Student: How does a minibinder grip a helical surface where exposed hydrophobic side chains lie among glutamates and lysines? Covering the greasy parts risks stripping water from charges that then need partners. The target is a HEPN domain-containing protein.

Target sequence: MKIDSHLENLRESFEEVEMAIKKGLVLKQRTIGFHTSAAAVDMLEIILHQKNLIDPGLVLKHDWFDSMKTVSAKFPFDFPHKHLILSLMMKIEVPRNNLCYGKRQNEEVLEEIIRNFNHLKQLFQEVTGYEL

Starting binder, 76 residues: SLEEELERLKRDLRRYINLFDNRLTSGKEIDEEDFEEFKKVYEAFLGIVGEFGEKEAEENHTEQFERFLKILRAQQ

Folding the sequences together gives this model.
């Protein structure tokens, strides 16, 4: 997927997460789960494409981020802030299925995901220079 | 109860803080209408927090209020 397509998807997800925060985190739990996960993958894919670290046809899978062992095996190469970025990816991706398909979570769980998501956005902007 | 009202105000304050941080990390500005609502919640919080002796919470939210006020003024 081209960087421009990733950026278009990213803009949509950023808007959905912003509206979810406005309306209420617990009320919008599924929206937050889907869009923070999708946007996190888009941000990491843009970083890797910009640094020429992945093949154009490679698509990151959500379940790669279930454990540090799997993450380390899938990303053996270096990039700016790698360890922190991959740690934030895990913190967003591990709870994803429970947010999307599971029972209502408490507000503190959703607030932590939003904080981790915002931190990933800051690193994304720092590494790539994109402002969305 | 007053305690329930305090907890509601704290949740509302965190919601606006998350909203503003989310907008700023996306390269956007703080919306003036959202800040005015945040200010109303902050003022209500200040009006009752003293009854509970939560000085750390009071100081933390005052720091956040002043931070976003400074950012809002810089946008104008």

Tutor: The structures here are computer models, and every effect on binding is predicted from them, not measured. Each variant makes substitutions in the incumbent, the best binder so far.

Student: What happens with Asn18Asp and Asn22Arg, in helix 1?

Tutor: Predicted affinity is far lower. Binder Asn18 grazes target Glu111 and Ile114, while binder Asn22 rests against target Ile21 and hydrogen-bonds to Asn118 and Lys121. The variant has no reliable placement; charges may sit poorly beside those isoleucines.

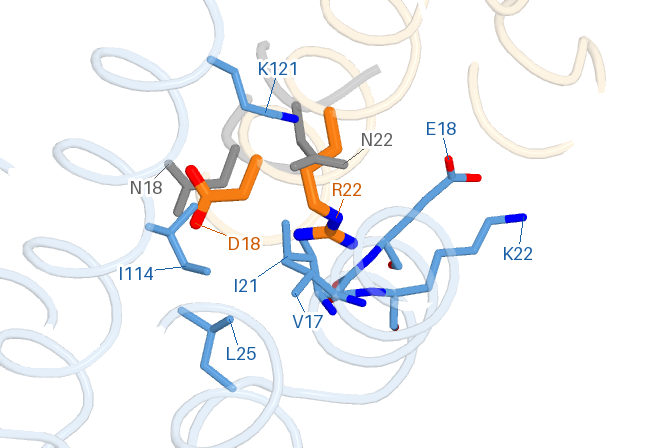
Asn18Asp and Asn22Arg overlaid on the earlier pose, with old side chains gray, new ones orange, and target residues including Ile21 and Ile114 blue. These views use one predicted model apiece and draw its polar contacts as dashes; only those that persist from model to model count as bonds in the text.

Student: And Arg23Phe in helix 1, with Lys28Leu in the following loop?

Tutor: That is far inferior by the score. Binder Arg23 forms a salt bridge with target Glu18, and binder Lys28 with target Glu15 and Glu18. Hydrophobic replacements cannot pair those charges, and no dependable complex emerges.

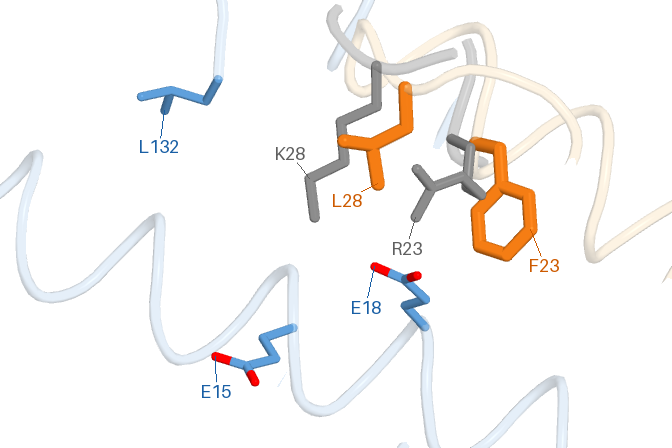
Arg23Phe and Lys28Leu with target Glu15 and Glu18.

Student: What about Glu4Lys, Arg23Leu, Glu29Lys and Glu51Asp?

Tutor: They are predicted to impair binding severely. Among the replaced residues, only Arg23 steadily touches the target, at Glu18. Losing its charge may contribute, but the new contacts are unresolved.

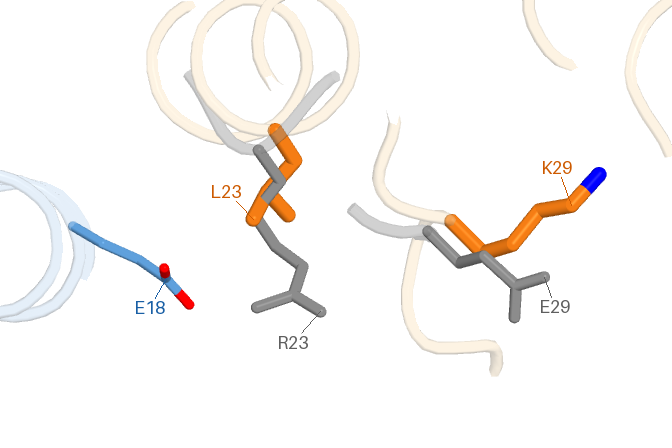
Arg23Leu and Glu29Lys with target Glu18.

Student: Leu19Phe with Arg23Ile?

Tutor: Predicted affinity is about unchanged, so the incumbent stays. Phenylalanine keeps leucine's contact with target Lys22 but not Ile21, and isoleucine meets target Glu18 without a salt bridge. Binder Thr25 loses its hydrogen bonds, while binder Asn18 gains one to target Glu111. The arginine's bridge thus seems dispensable in this setting.

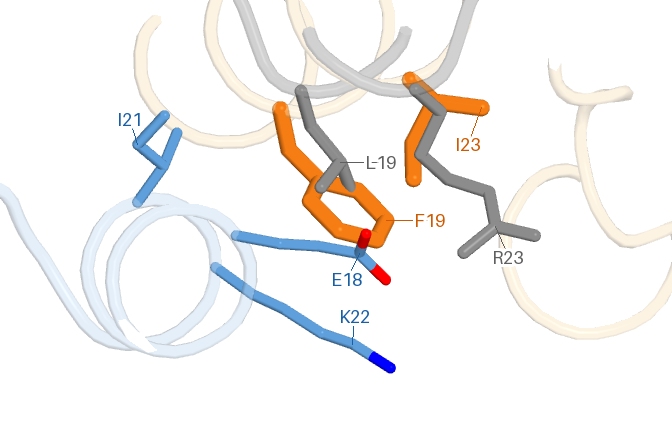
Leu19Phe and Arg23Ile with target Glu18, Ile21 and Lys22.

Student: How do Asn22Gln, Arg23Tyr, Lys28Leu and Asp34Val fare?

Tutor: They are much inferior by the score, with no settled pose. They remove the salt bridges to target Glu15 and Glu18, plus the one from binder Asp34, in helix 2, to target Lys22.

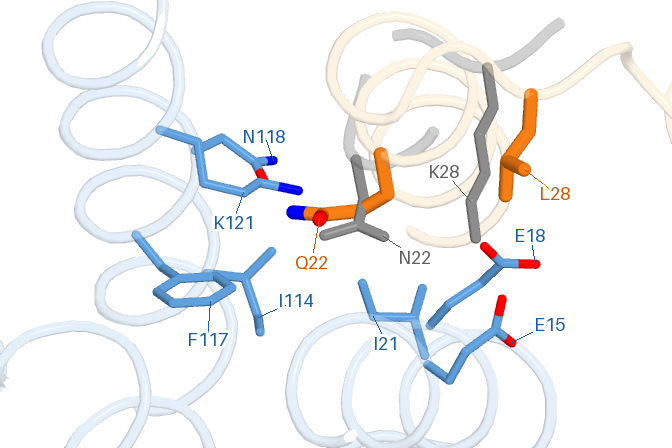
Asn22Gln and Lys28Leu overlaid on the earlier pose, with target Glu15, Glu18 and Asn118.

Student: Arg11Lys, Arg14Ala, Arg23Met and Lys28Gly?

Tutor: Predicted affinity is sharply lower. In helix 1, Arg11 lies against target Glu107, and binder Arg14 pairs with target Glu111. Removing so much positive charge opposite an acidic surface may explain why no clear arrangement appears.

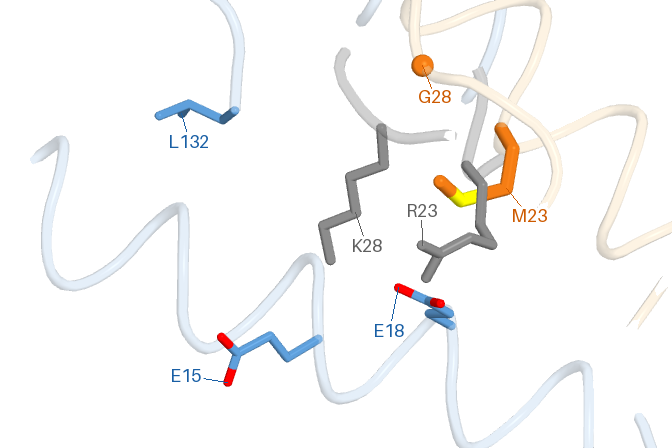
Arg23Met and Lys28Gly with target Glu15 and Glu18.

Student: Suppose we take Arg14Tyr, Asn18Ser, Asn22Ala and Arg23Lys.

Tutor: That is predicted to impair binding greatly. The new placement is uncertain, but tyrosine cannot keep the salt bridge to target Glu111, nor alanine the side-chain hydrogen bond to target Asn118.

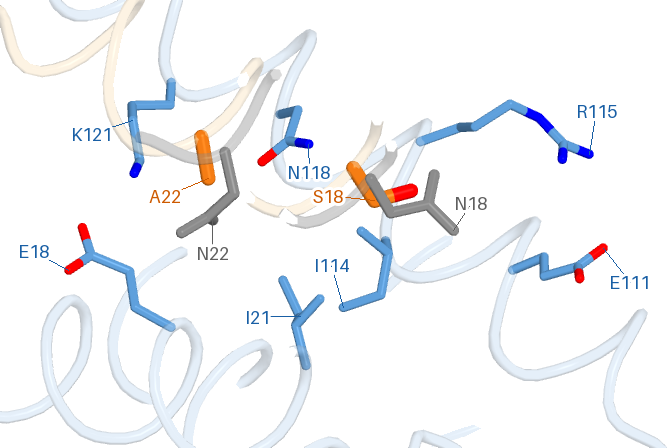
Asn18Ser and Asn22Ala with target Ile21, Glu111 and Asn118.

Student: What about Arg11His and Thr25Trp?

Tutor: The pair is inferior by the score. Binder Thr25, late in helix 1, hydrogen-bonds to target Asn118 and Lys121; tryptophan instead leans on target Asn118, His119 and Gln122. Histidine scarcely reaches target Glu107, and binder Ser26 loses its backbone bond to target Leu132. The new packing apparently fails to repay these losses.

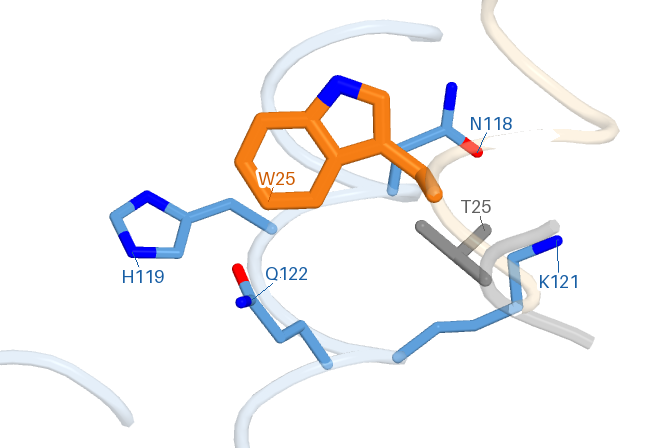
Thr25Trp with target Asn118, His119, Lys121 and Gln122.

Student: Arg11Lys, Asp21Thr, Thr25Phe and Ser26Tyr?

Tutor: Predicted affinity is lower. Small binder side chains that hydrogen-bond to target Lys121 give way to aromatic rings. Crowding is plausible, though there is no trustworthy pose to confirm it.

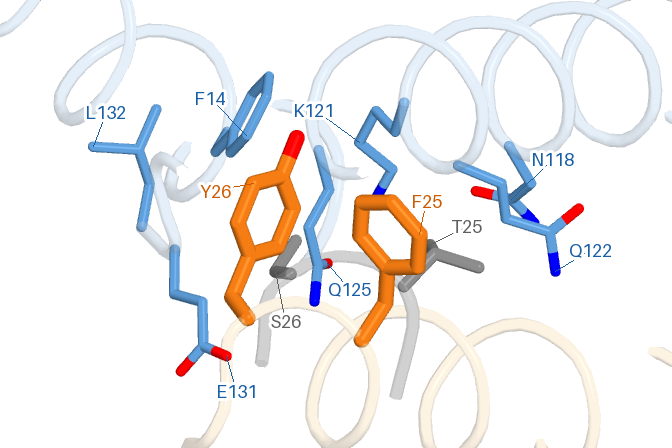
Thr25Phe and Ser26Tyr overlaid on the earlier pose, with target Phe14, Lys121 and Leu132.

Student: And Arg14Tyr, Asn22His, Arg23Asn and Thr25His?

Tutor: These are predicted to impair binding. Binder His22 reaches beyond target Ile21 to Phe14, Val17 and Glu18, while binder His25 packs without threonine's hydrogen bonds. The salt bridges to target Glu111 and Glu18 vanish, and the polar losses may outweigh the extra packing.

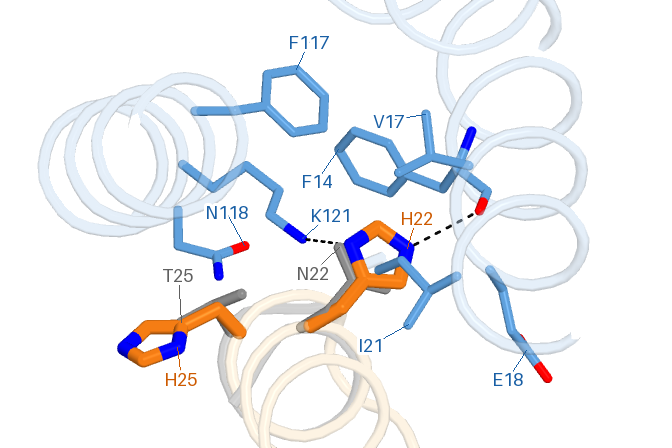
Asn22His and Thr25His with target Phe14, Val17, Asn118 and Lys121.

Student: Arg11Lys, Arg14His, Leu19Met and Thr25Asn?

Tutor: By the score, this variant is far inferior. It alters the partners of target Glu107, Glu111, Ile21 and Asn118 together and cannot be placed reliably, so the cause stays open.

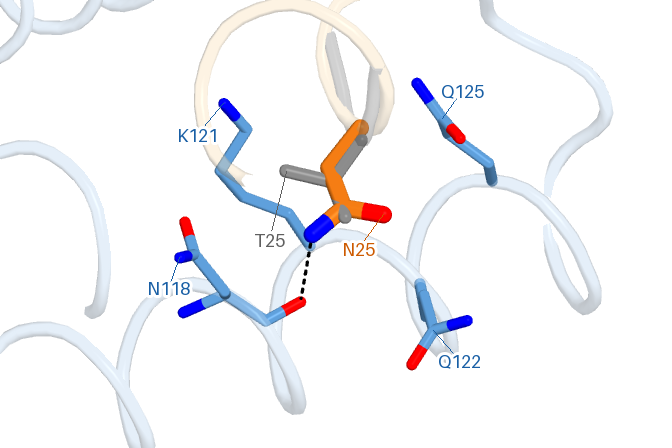
Thr25Asn with target Asn118 and Lys121.

Student: What do Leu19Val, Thr25Val, Lys28Arg and Asp34Glu do?

Tutor: They leave predicted affinity much lower, with the interface undefined. Charges are preserved, but valine shortens the side chain facing target Ile21 and removes the hydroxyl serving target Asn118 and Lys121. Either could matter.

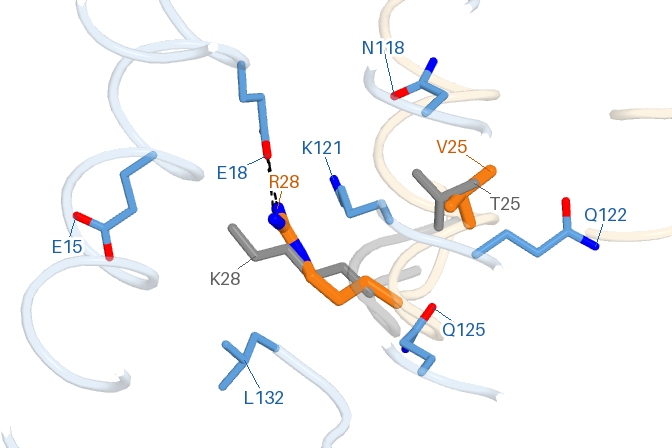
Thr25Val and Lys28Arg with target Glu18, Asn118 and Lys121.

Student: Arg15Ala with Asp21Glu?

Tutor: That is inferior by the score. Binder Arg15 hydrogen-bonds to the backbone of target Lys22, whereas binder Asp21 only brushes target Asn118. Losing the arginine seems the likelier cause, although the new geometry is uncertain.

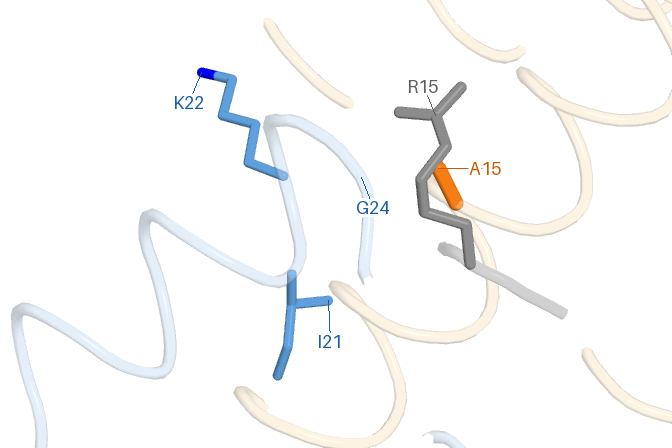
Arg15Ala with target Ile21, Lys22 and Gly24.

Student: Leu19Met, Asp21Glu, Asn22Arg and Arg23Leu?

Tutor: The set is predicted to impair binding heavily, and no convincing complex forms. The bridge to target Glu18 goes, and a long cation replaces asparagine near target Lys121, possibly causing repulsion.

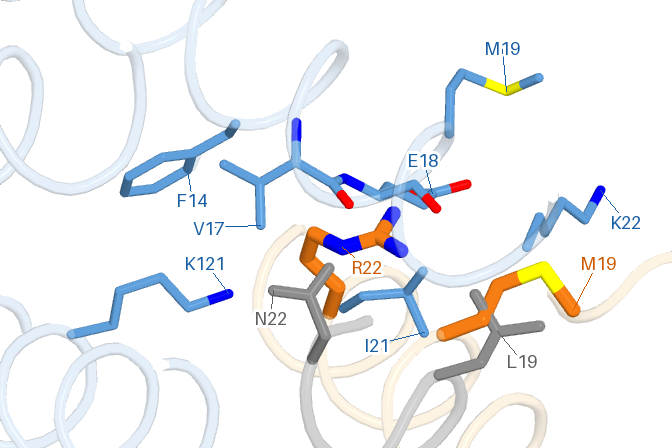
Leu19Met and Asn22Arg overlaid on the earlier pose, with target Glu18, Ile21 and Lys121.

Student: How about Arg15Glu, Asn18Ile, Asp21Gln and Thr25Gln?

Tutor: Predicted affinity is far lower. Glutamate cannot donate arginine's hydrogen bond to the backbone of target Lys22. With several changes and no firm pose, this says little about isoleucine itself.

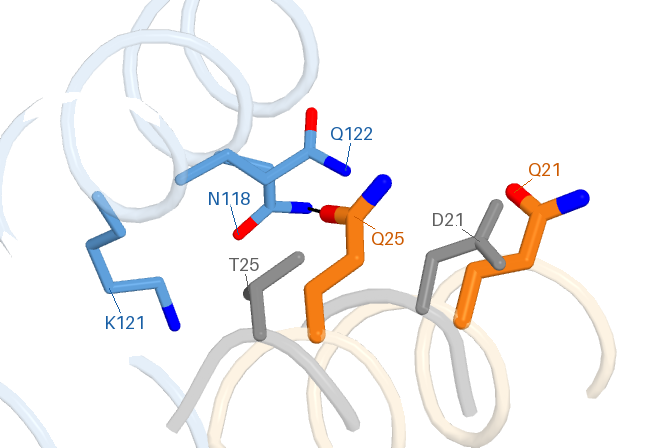
Asp21Gln and Thr25Gln with target Asn118, Lys121 and Gln122.

Student: Arg11Lys, Asn18Glu, Asn22Asp and Arg23Tyr?

Tutor: The result is greatly inferior by the score. It adds acids near target Glu111 and Glu18 while removing a salt bridge to the latter. Repulsion is a reasonable guess, since the new contacts are unknown.

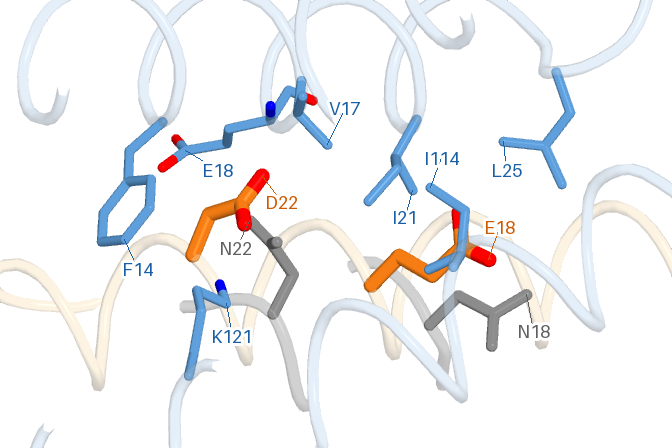
Asn18Glu and Asn22Asp overlaid on the earlier pose, with target Glu18, Ile21 and Ile114.

Student: And Arg11Tyr, Asp21Gln, Thr25Asn and Asp34Tyr?

Tutor: They are predicted to impair binding strongly. The salt bridge to target Lys22 is removed, and the partners of target Glu107 and Lys121 change. No credible pose helps separate these effects.

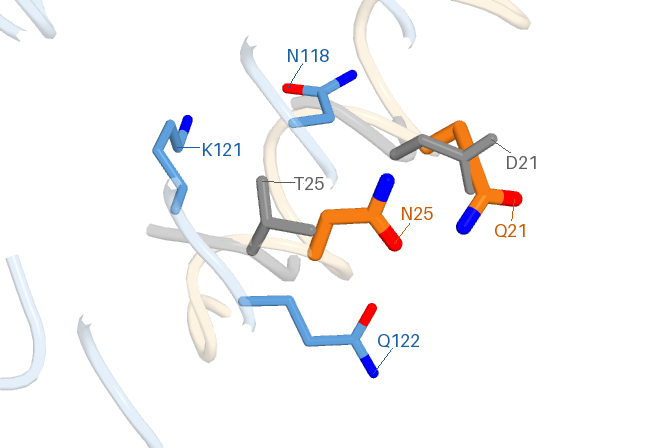
Asp21Gln and Thr25Asn with target Asn118, Lys121 and Gln122.

Student: What about Thr25Ser and Ser26Glu?

Tutor: Predicted affinity is far higher, and this variant becomes the incumbent. Where binder Ser26 hydrogen-bonds to target Lys121 and Leu132, glutamate forms a salt bridge with that lysine and lies against target Phe14. Binder Ser25 keeps threonine's hydrogen bonds and adds a backbone bond to target Gln125. Elsewhere, binder Asn18 gains a hydrogen bond to target Glu111.

There are costs: the new acid sits near target Glu18, and binder Lys28 loses its salt bridges. Pairing the target's lysine while retaining a small hydroxyl next door plausibly outweighs them, but neither substitution is tested alone.

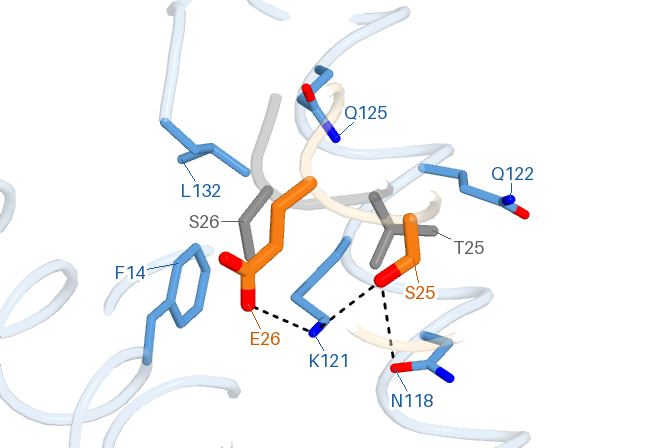
Thr25Ser and Ser26Glu with target Phe14, Asn118, Lys121 and Gln125.

Student: On that background, Glu4Ala, Asn18Leu, Asn22Ser and Ala57Glu?

Tutor: This variant is superior by the score and takes over as incumbent. Binder Leu18 trades the hydrogen bond to target Glu111 for packing against target Glu111, Ile114 and Arg115, and its backbone bonds to target Asn118. Binder Ser22 gives up asparagine's contact with target Ile21 but holds target Lys121 through side chain and backbone. Binder Ser25 loses its bonds to target Asn118 and Gln125.

Binder positions 4 and 57 make no lasting contact before or after. Better hydrophobic coverage around target Ile114 is therefore a plausible explanation, though the credit cannot be divided.

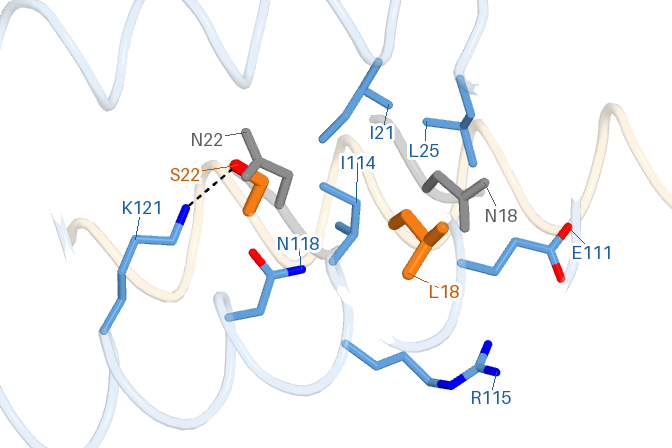
Asn18Leu and Asn22Ser with target Glu111, Ile114, Arg115 and Lys121.

Student: Which design comes out best overall?

Tutor: That one, which is far superior to the start by the score and has a confidently modelled interface. It carries Glu4Ala, Asn18Leu, Asn22Ser, Thr25Ser, Ser26Glu and Ala57Glu.

Final sequence: SLEAELERLKRDLRRYILLFDSRLSEGKEIDEEDFEEFKKVYEAFLGIVGEFGEKEEEENHTEQFERFLKILRAQQ

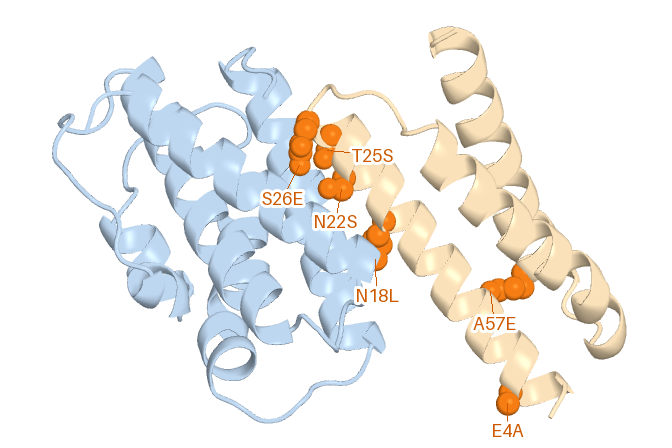
The final complex, with the target pale blue, the binder pale orange, and side chains that differ from the start as orange spheres.

Student: So what does this target want from a binder?

Tutor: The predictions favor a helix with a hydrophobic middle and matched charges around it. Binder Leu18 and Leu19 cover target Ile114 and Ile21. Small hydroxyl side chains at binder positions 22 and 25, with glutamate at 26, surround target Lys121.

Arginines at binder positions 11, 14 and 23 meet target Glu107, Glu111 and Glu18, respectively. Binder Arg15 bonds to the target backbone at Ile21 and Lys22, and binder Asp34 pairs with that lysine's charge.

The predictions disfavor variants with charges at binder positions 18 or 22, bulky side chains at 25, or several salt-bridging residues removed at once. Those warnings all come from combined substitutions, and individual bridges, such as those of binder Arg23 or Lys28, appear expendable when other contacts compensate.